Design review of a minibinder against CtsR

A phenylalanine on a helix of CtsR, a transcriptional regulator from Clostridia, lay in the middle of the binding site, among leucines and a valine, with charged residues farther out. An 88-residue minibinder covered this surface with its third and fourth helices and the loop between them.

Target sequence: MVRLSDVIEAFIKDMLNTSQDGVLELQRNELAARFRCAPSQINYVLSTRFTIERGYYIESRRGGGGCIRIMRMNVEKDDYILYLLFNAVGDSLSQACADNIIDQLSENGDINDRIAALMRSAVSDKAIEAPSADRDKIRAGIMKSMLVALLSF

Starting binder: MPLSREERESYEAALRILRRLEASGRISKRAVLDAIERILEHAPHLSRRLVRRLRLLLRMIKYFRRRIDYREVVNYLIQTFEYHYRRR

This is the structural model for those sequences.
Amino acid sequence: MVRLSDVIEAFIKDMLNTSQDGVLELQRNELAARFRCAPSQINYVLSTRFTIERGYYIESRRGGGGCIRIMRMNVEKDDYILYLLFNAVGDSLSQACADNIIDQLSENGDINDRIAALMRSAVSDKAIEAPSADRDKIRAGIMKSMLVALLSF
Amino acid sequence: MPLSREERESYEAALRILRRLEASGRISKRAVLDAIERILEHAPHLSRRLVRRLRLLLRMIKYFRRRIDYREVVNYLIQTFEYHYRRR
């Protein structure tokens, strides 16, 4: 039995494969209507089948018309780190989010355990001697510097 | 390994484009796209890895907006090209 999520996934991948730039723009509601399913089923497919770890970058707007942009990326170390640098870290980064990024880099084999430990220490609340309101901004700057260094090696 | 003359000239060309953009104070989406395209055209002896990064940045900036700090992109590129230029 062919599952609806598999049909939706195959359709989106086919459209991406015929795109010259590997970029696709979709309307969530139109896609849901095409497959006669709830928009939540589309969201499920996007969140589970089109992840950055699987080589996809997705940008979507909340609440509104449901415009979704999907870009196929090569799944290489530089691509993931560049994505983190310009899309994930932002201007403010909590210690929990920073630790999650470092854990993912370690799981991917992008950094070894020694480098992961150094990075966690460098971005910890304990290491950042600043008022709590400023720590997340400083942490973001430190993380960006470390990611730039990783891209240099 | 020292850079060849052609490689050095490519990094110098890329840095001139980026530093001119930085000095202009006008770091818009269009200006960054134009700068990267000019680097790809006029700096043909950059490493394959750097060319691939530039092409990825073009796609990210061209098709995904709002969330990219274009000043940070320019700063990243200057730091990256200076690093490779000075390491030979």
């Amino acid at each position: 039995m062919v599952r609806l999520s598999d049909v939706i996934e195959a359709f989106i991948k086919d459209m991406l494969n015929t795109s010259q730039d590997g970029v696709l723009e979709l309307q969530r509601n139109e896609l849901a209507a095409r497959f006669r399913c709830a928009p939540s089923q589309i969201n499920y497919v996007l969140s589970t089948r089109f992840t950055i770890e699987r080589g996809y970058y997705i940008e979507s707007r909340r609440g509104g018309g449901g415009c979704i942009r999907i870009m196929r990326m090569n799944v290489e170390k530089d691509d993931y780190i560049l994505y983190l640098l310009f899309n994930a870290v932002g201007d403010s980064l909590s210690q929990a989010c920073a630790d999650n990024i470092i854990d993912q880099l370690s799981e991917n084999g992008d950094i070894n355990d020694r480098i992961a430990a150094l990075m966690r220490s460098a971005v910890s609340d304990k290491a950042i001697e600043a008022p709590s309101a400023d720590r997340d901004k400083i942490r973001a700057g430190i993380m960006k510097s470390m990611l730039v260094a990783l891209l240099s090696f | 390994m020292p850079l060849s003359r052609e490689e050095r000239e490519s990094y110098e060309a890329a840095l001139r484009i980026l530093r001119r953009l930085e000095a202009s104070g006008r770091i818009s989406k269009r200006a960054v796209l134009d700068a990267i395209e000019r680097i790809l055209e006029h700096a043909p002896h950059l490493s394959r890895r750097l060319v691939r990064r530039l092409r990825l940045l073009l796609r990210m900036i061209k098709y995904f907006r709002r969330r990219i700090d274009y000043r940070e992109v320019v700063n990243y590129l200057i730091q990256t090209f200076e690093y490779h230029y000075r390491r030979r």

All structures and binding effects described here were computed, and experiments might show something different. Each design was made from the template, meaning the best binder up to that point, and changes always refer to binder residues.

Design 1. R49->E reversed the charge of a helix 3 arginine that formed a salt bridge with target D78 and a hydrogen bond to the backbone of target F153. With it in place, predicted binding was about the same as for the template, which was retained. The glutamate lost both interactions and sat near the like charge of D78, so this pairing apparently contributed little.

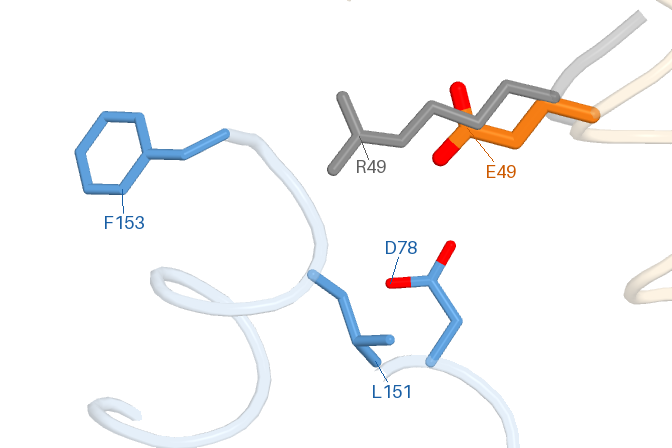
R49->E, with the old side chain in gray, the new one in orange, and target D78, L151 and F153 in blue. Each close-up shows one of several predicted models, with close polar atoms joined by dashes; the text follows the consensus of the predictions, so the two can differ.

Design 2. R67->K replaced a loop arginine that only grazed target F86. Given this change, the binder was expected to bind no differently, and the template stood. The lysine found no lasting partner, and there had probably been little to lose.

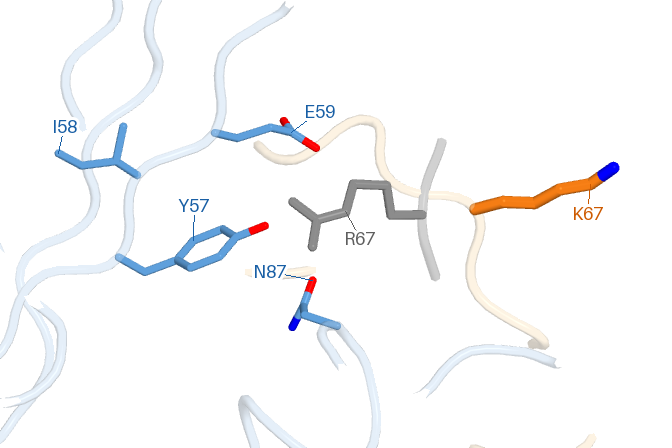
R67->K with target Y57, I58, E59 and N87.

Design 3. E72->D shortened a helix 4 glutamate that lay against target K144, formed a salt bridge with it, and sat near the acidic target D91. With the change applied, modelled binding was maintained, and it was not adopted. Aspartate kept the salt bridge but gave up both the packing and the close approach to D91, effects that may have been small or offsetting.

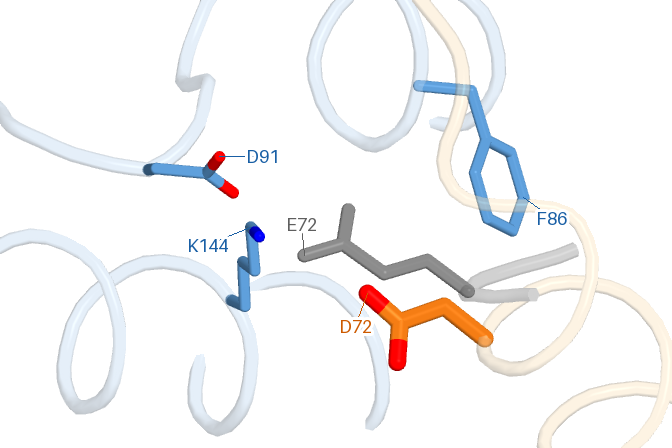
E72->D with target F86, D91 and K144.

Design 4. V73->F put an aromatic ring in place of a helix 4 valine that rested on target F86. This variant was predicted to be an equally effective binder, so valine stayed. The ring also touched only F86, suggesting that extra bulk alone offered nothing here.

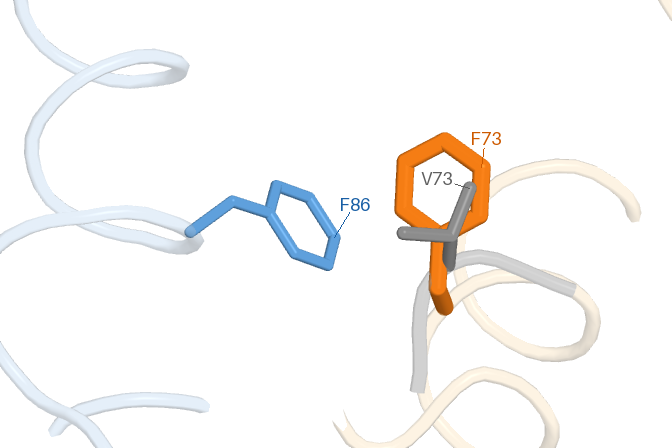
V73->F with target F86.

Design 5. Y83->A removed a helix 4 tyrosine ring that leaned on target S152. With alanine in place, computed binding was about level with the template, which was kept. Alanine made no steady contact, so the touch on that small polar residue appeared dispensable.

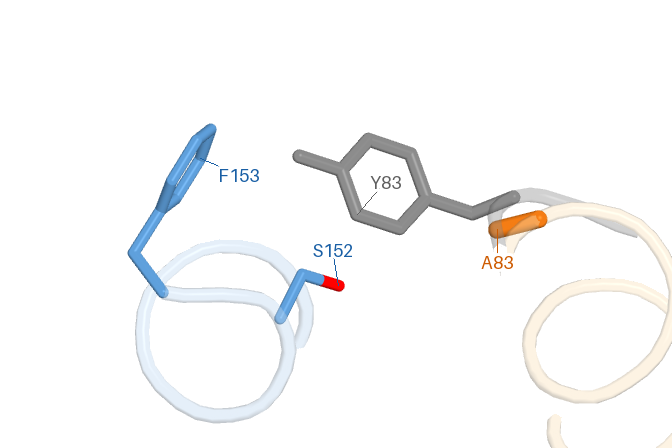
The binder's Y83->A with target S152 and F153.

Design 6. R59->K altered a helix 3 arginine that hydrogen-bonded to the target backbone at D21 and R72 and lay against target M71. Given lysine, the binder was expected to perform much as before, and the change was set aside. Lysine kept all of these interactions and also packed against D21, so either long cation seemed to serve.

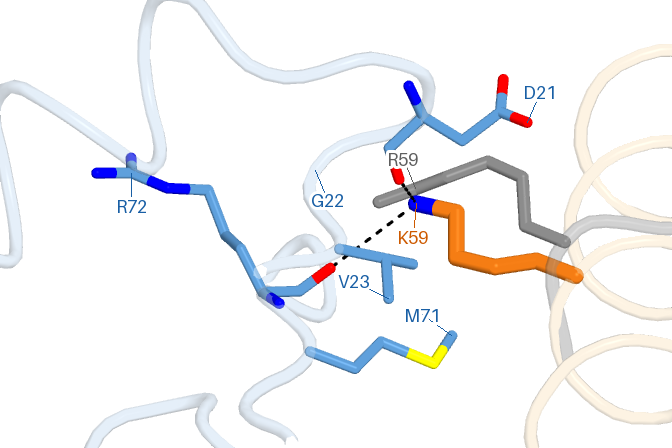
R59->K with target D21, V23, M71 and R72.

Design 7. F64->V shrank a loop residue that spread across target Y57, E59, R69 and M71. With this applied, predicted binding held roughly steady, and the template was unchanged. Valine reached only Y57. The lost contacts did not explain the tolerance, though they may have been worth less than their extent suggested.

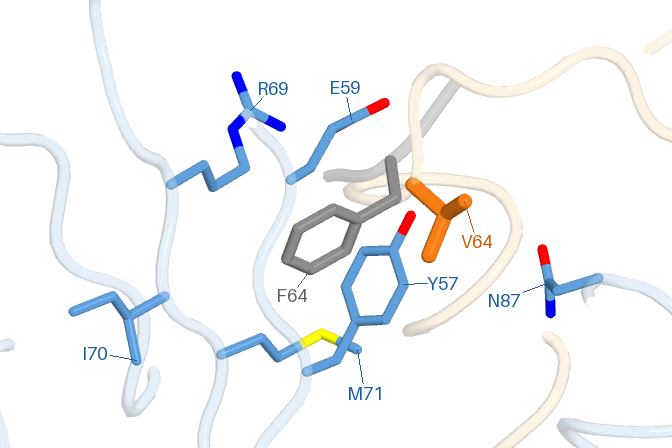
F64->V with target Y57, E59, R69 and M71.

Design 8. L57->N placed a polar amide where a helix 3 leucine sat on target L82 and F86. The variant was predicted to be a weaker binder and was dropped. Its placement on the target was too uncertain for new contacts to be assigned. A plausible cause was that asparagine, which needs hydrogen-bond partners, suited this nonpolar surface poorly.

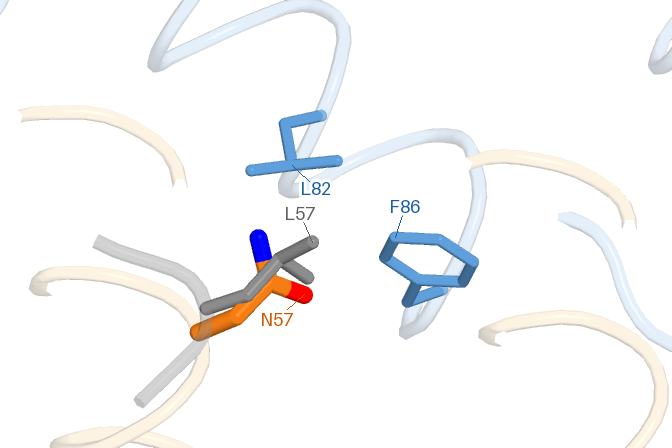
L57->N with target L82 and F86.

Design 9. V73->M gave the valine facing target F86 a longer, unbranched replacement. With it in place, predicted binding was stronger, and this design became the template. Methionine still touched F86, while binder M60 gained a contact with target Y83. Since phenylalanine had brought no gain, a flexible fit probably mattered more than size.

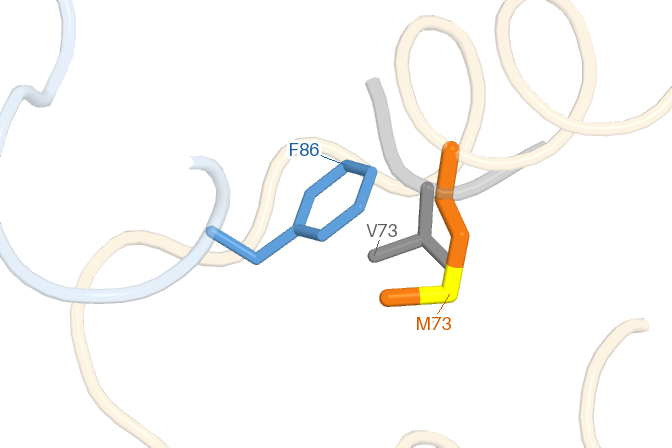
V73->M with target F86.

Design 10. L56->F enlarged a helix 3 leucine that lay against target D79 and L82. Given this change, the binder was expected to bind far better, and it became the template. The ring kept both partners and reached target M73, while binder R53 added packing against target D78. The broad aromatic face probably filled space that leucine had left open.

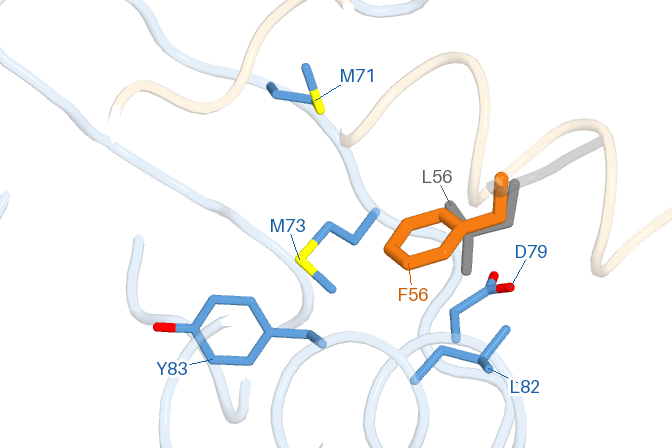
L56->F with target M71, M73, D79, L82 and Y83.

Design 11. R66->L replaced a loop arginine that touched target N87 and hydrogen-bonded to its backbone. With the change applied, modelled binding was essentially maintained, and the template stood. Leucine lost the hydrogen bond but lay against target Y57 as well as N87, and binder F64 shifted its contacts. The exchange of polar for nonpolar interactions seemed about even.

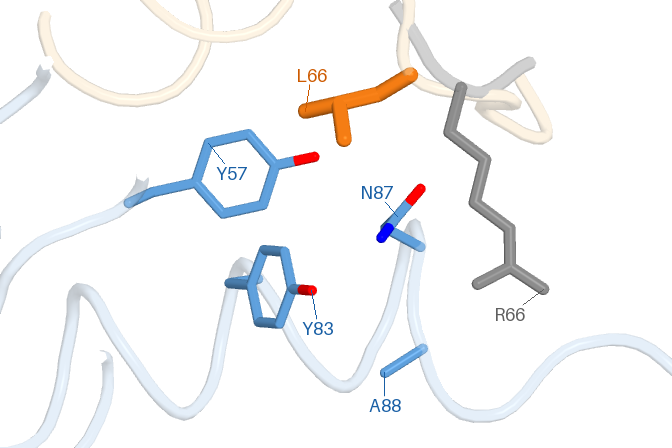
R66->L with target Y57, Y83, N87 and A88.

Design 12. R53->I, R66->L and T80->I were made together. On helix 3, R53 had touched target D78, L82 and L151, with a salt bridge to D78 and a hydrogen bond to the L151 backbone. Binder R66 had engaged target N87, and T80 on helix 4 had lacked a steady partner. The variant was predicted to be a stronger binder, and all three changes were carried forward. Binder I53 rested on target L82, L66 on target Y57 and N87, and I80 on target L151. Added hydrophobic coverage was a likely reason. R66->L had been neutral alone, but no single change could be credited.

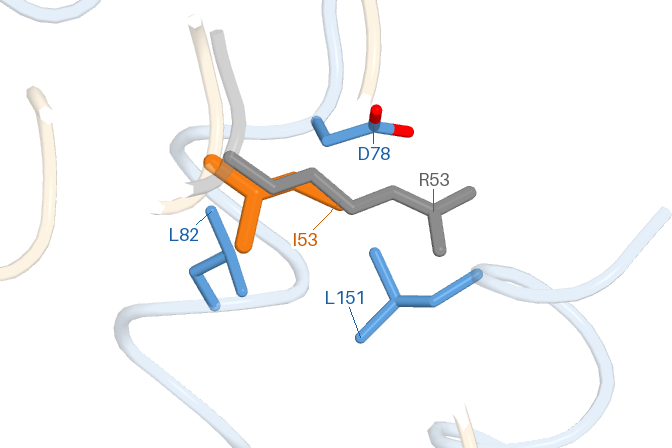
R53->I with target D78, L82 and L151.

Design 13. R59->K, F64->L and Y76->R were combined. Binder R59 had engaged target D21 and M71, F64 had covered target V23, Y57, E59, R69 and M71, and Y76 on helix 4 had lain against target L85, F86, K144 and V148. With these changes in place, computed binding was weaker, and none was kept. Lysine preserved its predecessor's contacts and added V23, leucine retained only Y57 and M71, and arginine lost K144. Because R59->K and a smaller residue at 64 had each been tolerated earlier, the new charge against a nonpolar patch was the main suspect, although Y76->R was never tested alone.

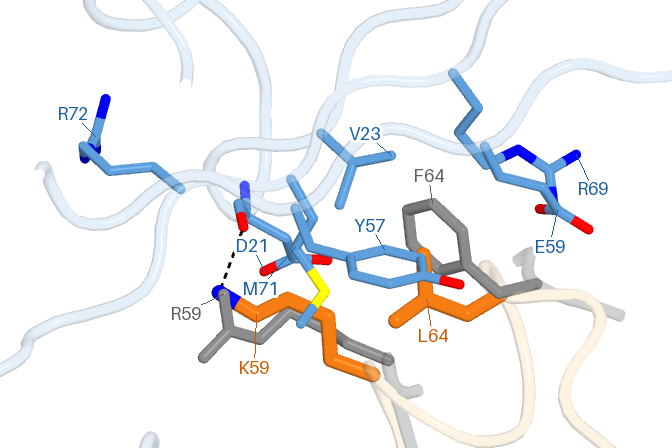
F64->L and R59->K with target D21, V23, Y57, E59, R69 and M71.

Design 14. I53->M, M73->V and Y83->S changed residues that touched target L82, F86 and S152, respectively. Given all three, the binder was expected to bind about as well, and the template was retained. The new methionine reached target D78, L82 and L151, valine stayed on F86, and serine just brushed S152. A gain at binder position 53 may have offset the return to valine, but the effects could not be separated.

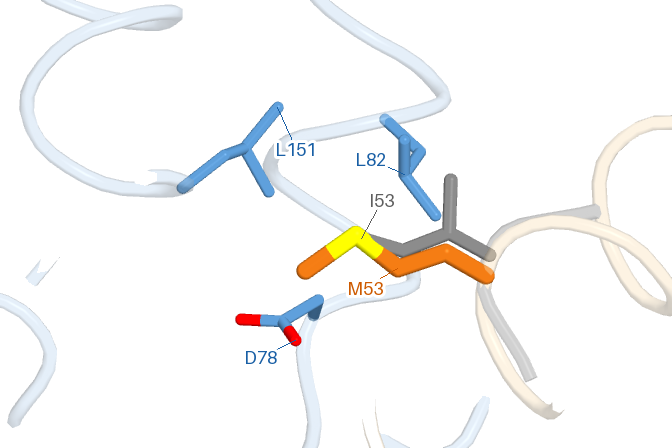
I53->M with target D78, L82 and L151.

Design 15. F56->A removed the ring that sat among target M71, M73, D79 and L82. With this applied, predicted binding was reduced, and phenylalanine stayed. Alanine scarcely reached D79 and L82 and lost both methionines. Together with the leucine comparison, this suggested that the site needed a large side chain to fill it.

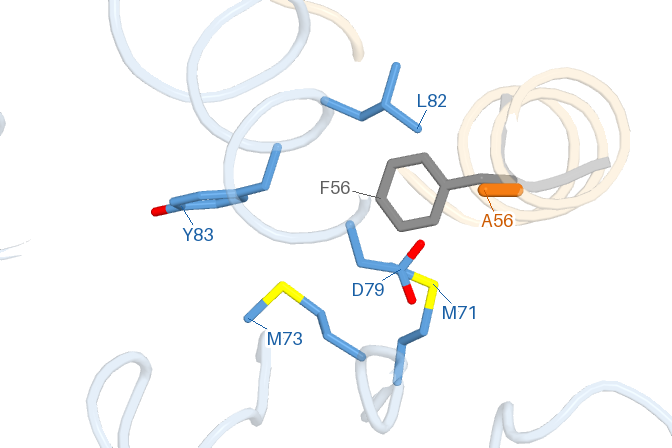
F56->A with target M71, M73, D79, L82 and Y83.

Design 16. M60->W replaced a helix 3 methionine that made only glancing contact with target Y83. The variant was predicted to be a stronger binder and became the template. Tryptophan lay against target Y57, M71, Y83, F86 and N87. Its wide indole ring probably suited this largely aromatic surface, bridging the target's strands and the adjacent helix.

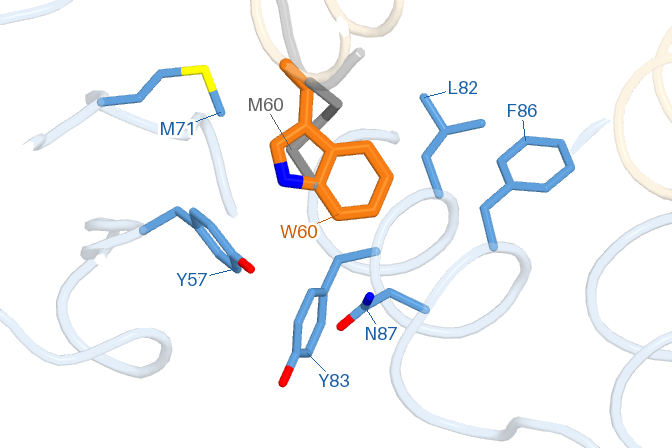
M60->W with target Y57, M71, Y83, F86 and N87.

The best binder overall was design 16: MPLSREERESYEAALRILRRLEASGRISKRAVLDAIERILEHAPHLSRRLVRILRFLLRWIKYFRLRIDYREMVNYLIQIFEYHYRRR

It carried R53->I, L56->F, M60->W, R66->L, V73->M and T80->I. It was predicted to bind far better than the starting binder, and its interface was modelled with confidence.

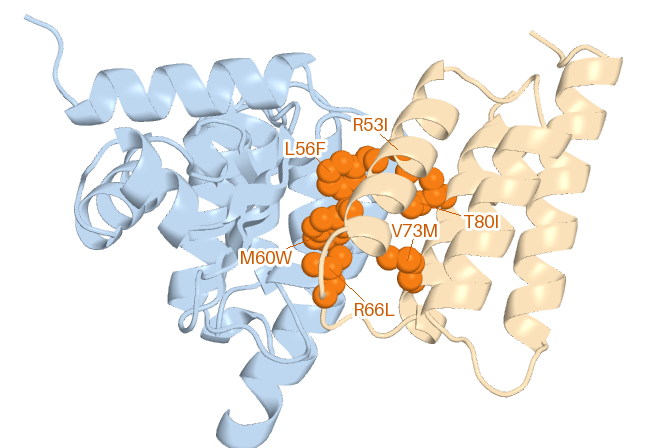
The final complex, with the target in pale blue, the binder in pale orange, and side chains that differ from the start as orange spheres.

The predictions favored hydrophobic coverage of the target surface around L82 and F86, extending to Y57, M71 and M73. Binder helix 3 carried much of this, with phenylalanine at 56, leucine at 57 and tryptophan at 60. On helix 4, methionine at 73 was preferred to valine, whereas phenylalanine was not, and tyrosine at 76 covered target L85, F86 and V148. Aliphatic residues at binder positions 53, 66 and 80 were favored as a group.

The predictions argued against a small residue at binder position 56, a polar one at 57 and, less certainly, a charged one at 76. The single changes tried at binder positions 49, 59, 64, 67, 72 and 83 made little difference. Predicted affinity responded more to filling the nonpolar center than to adjusting the charges around it.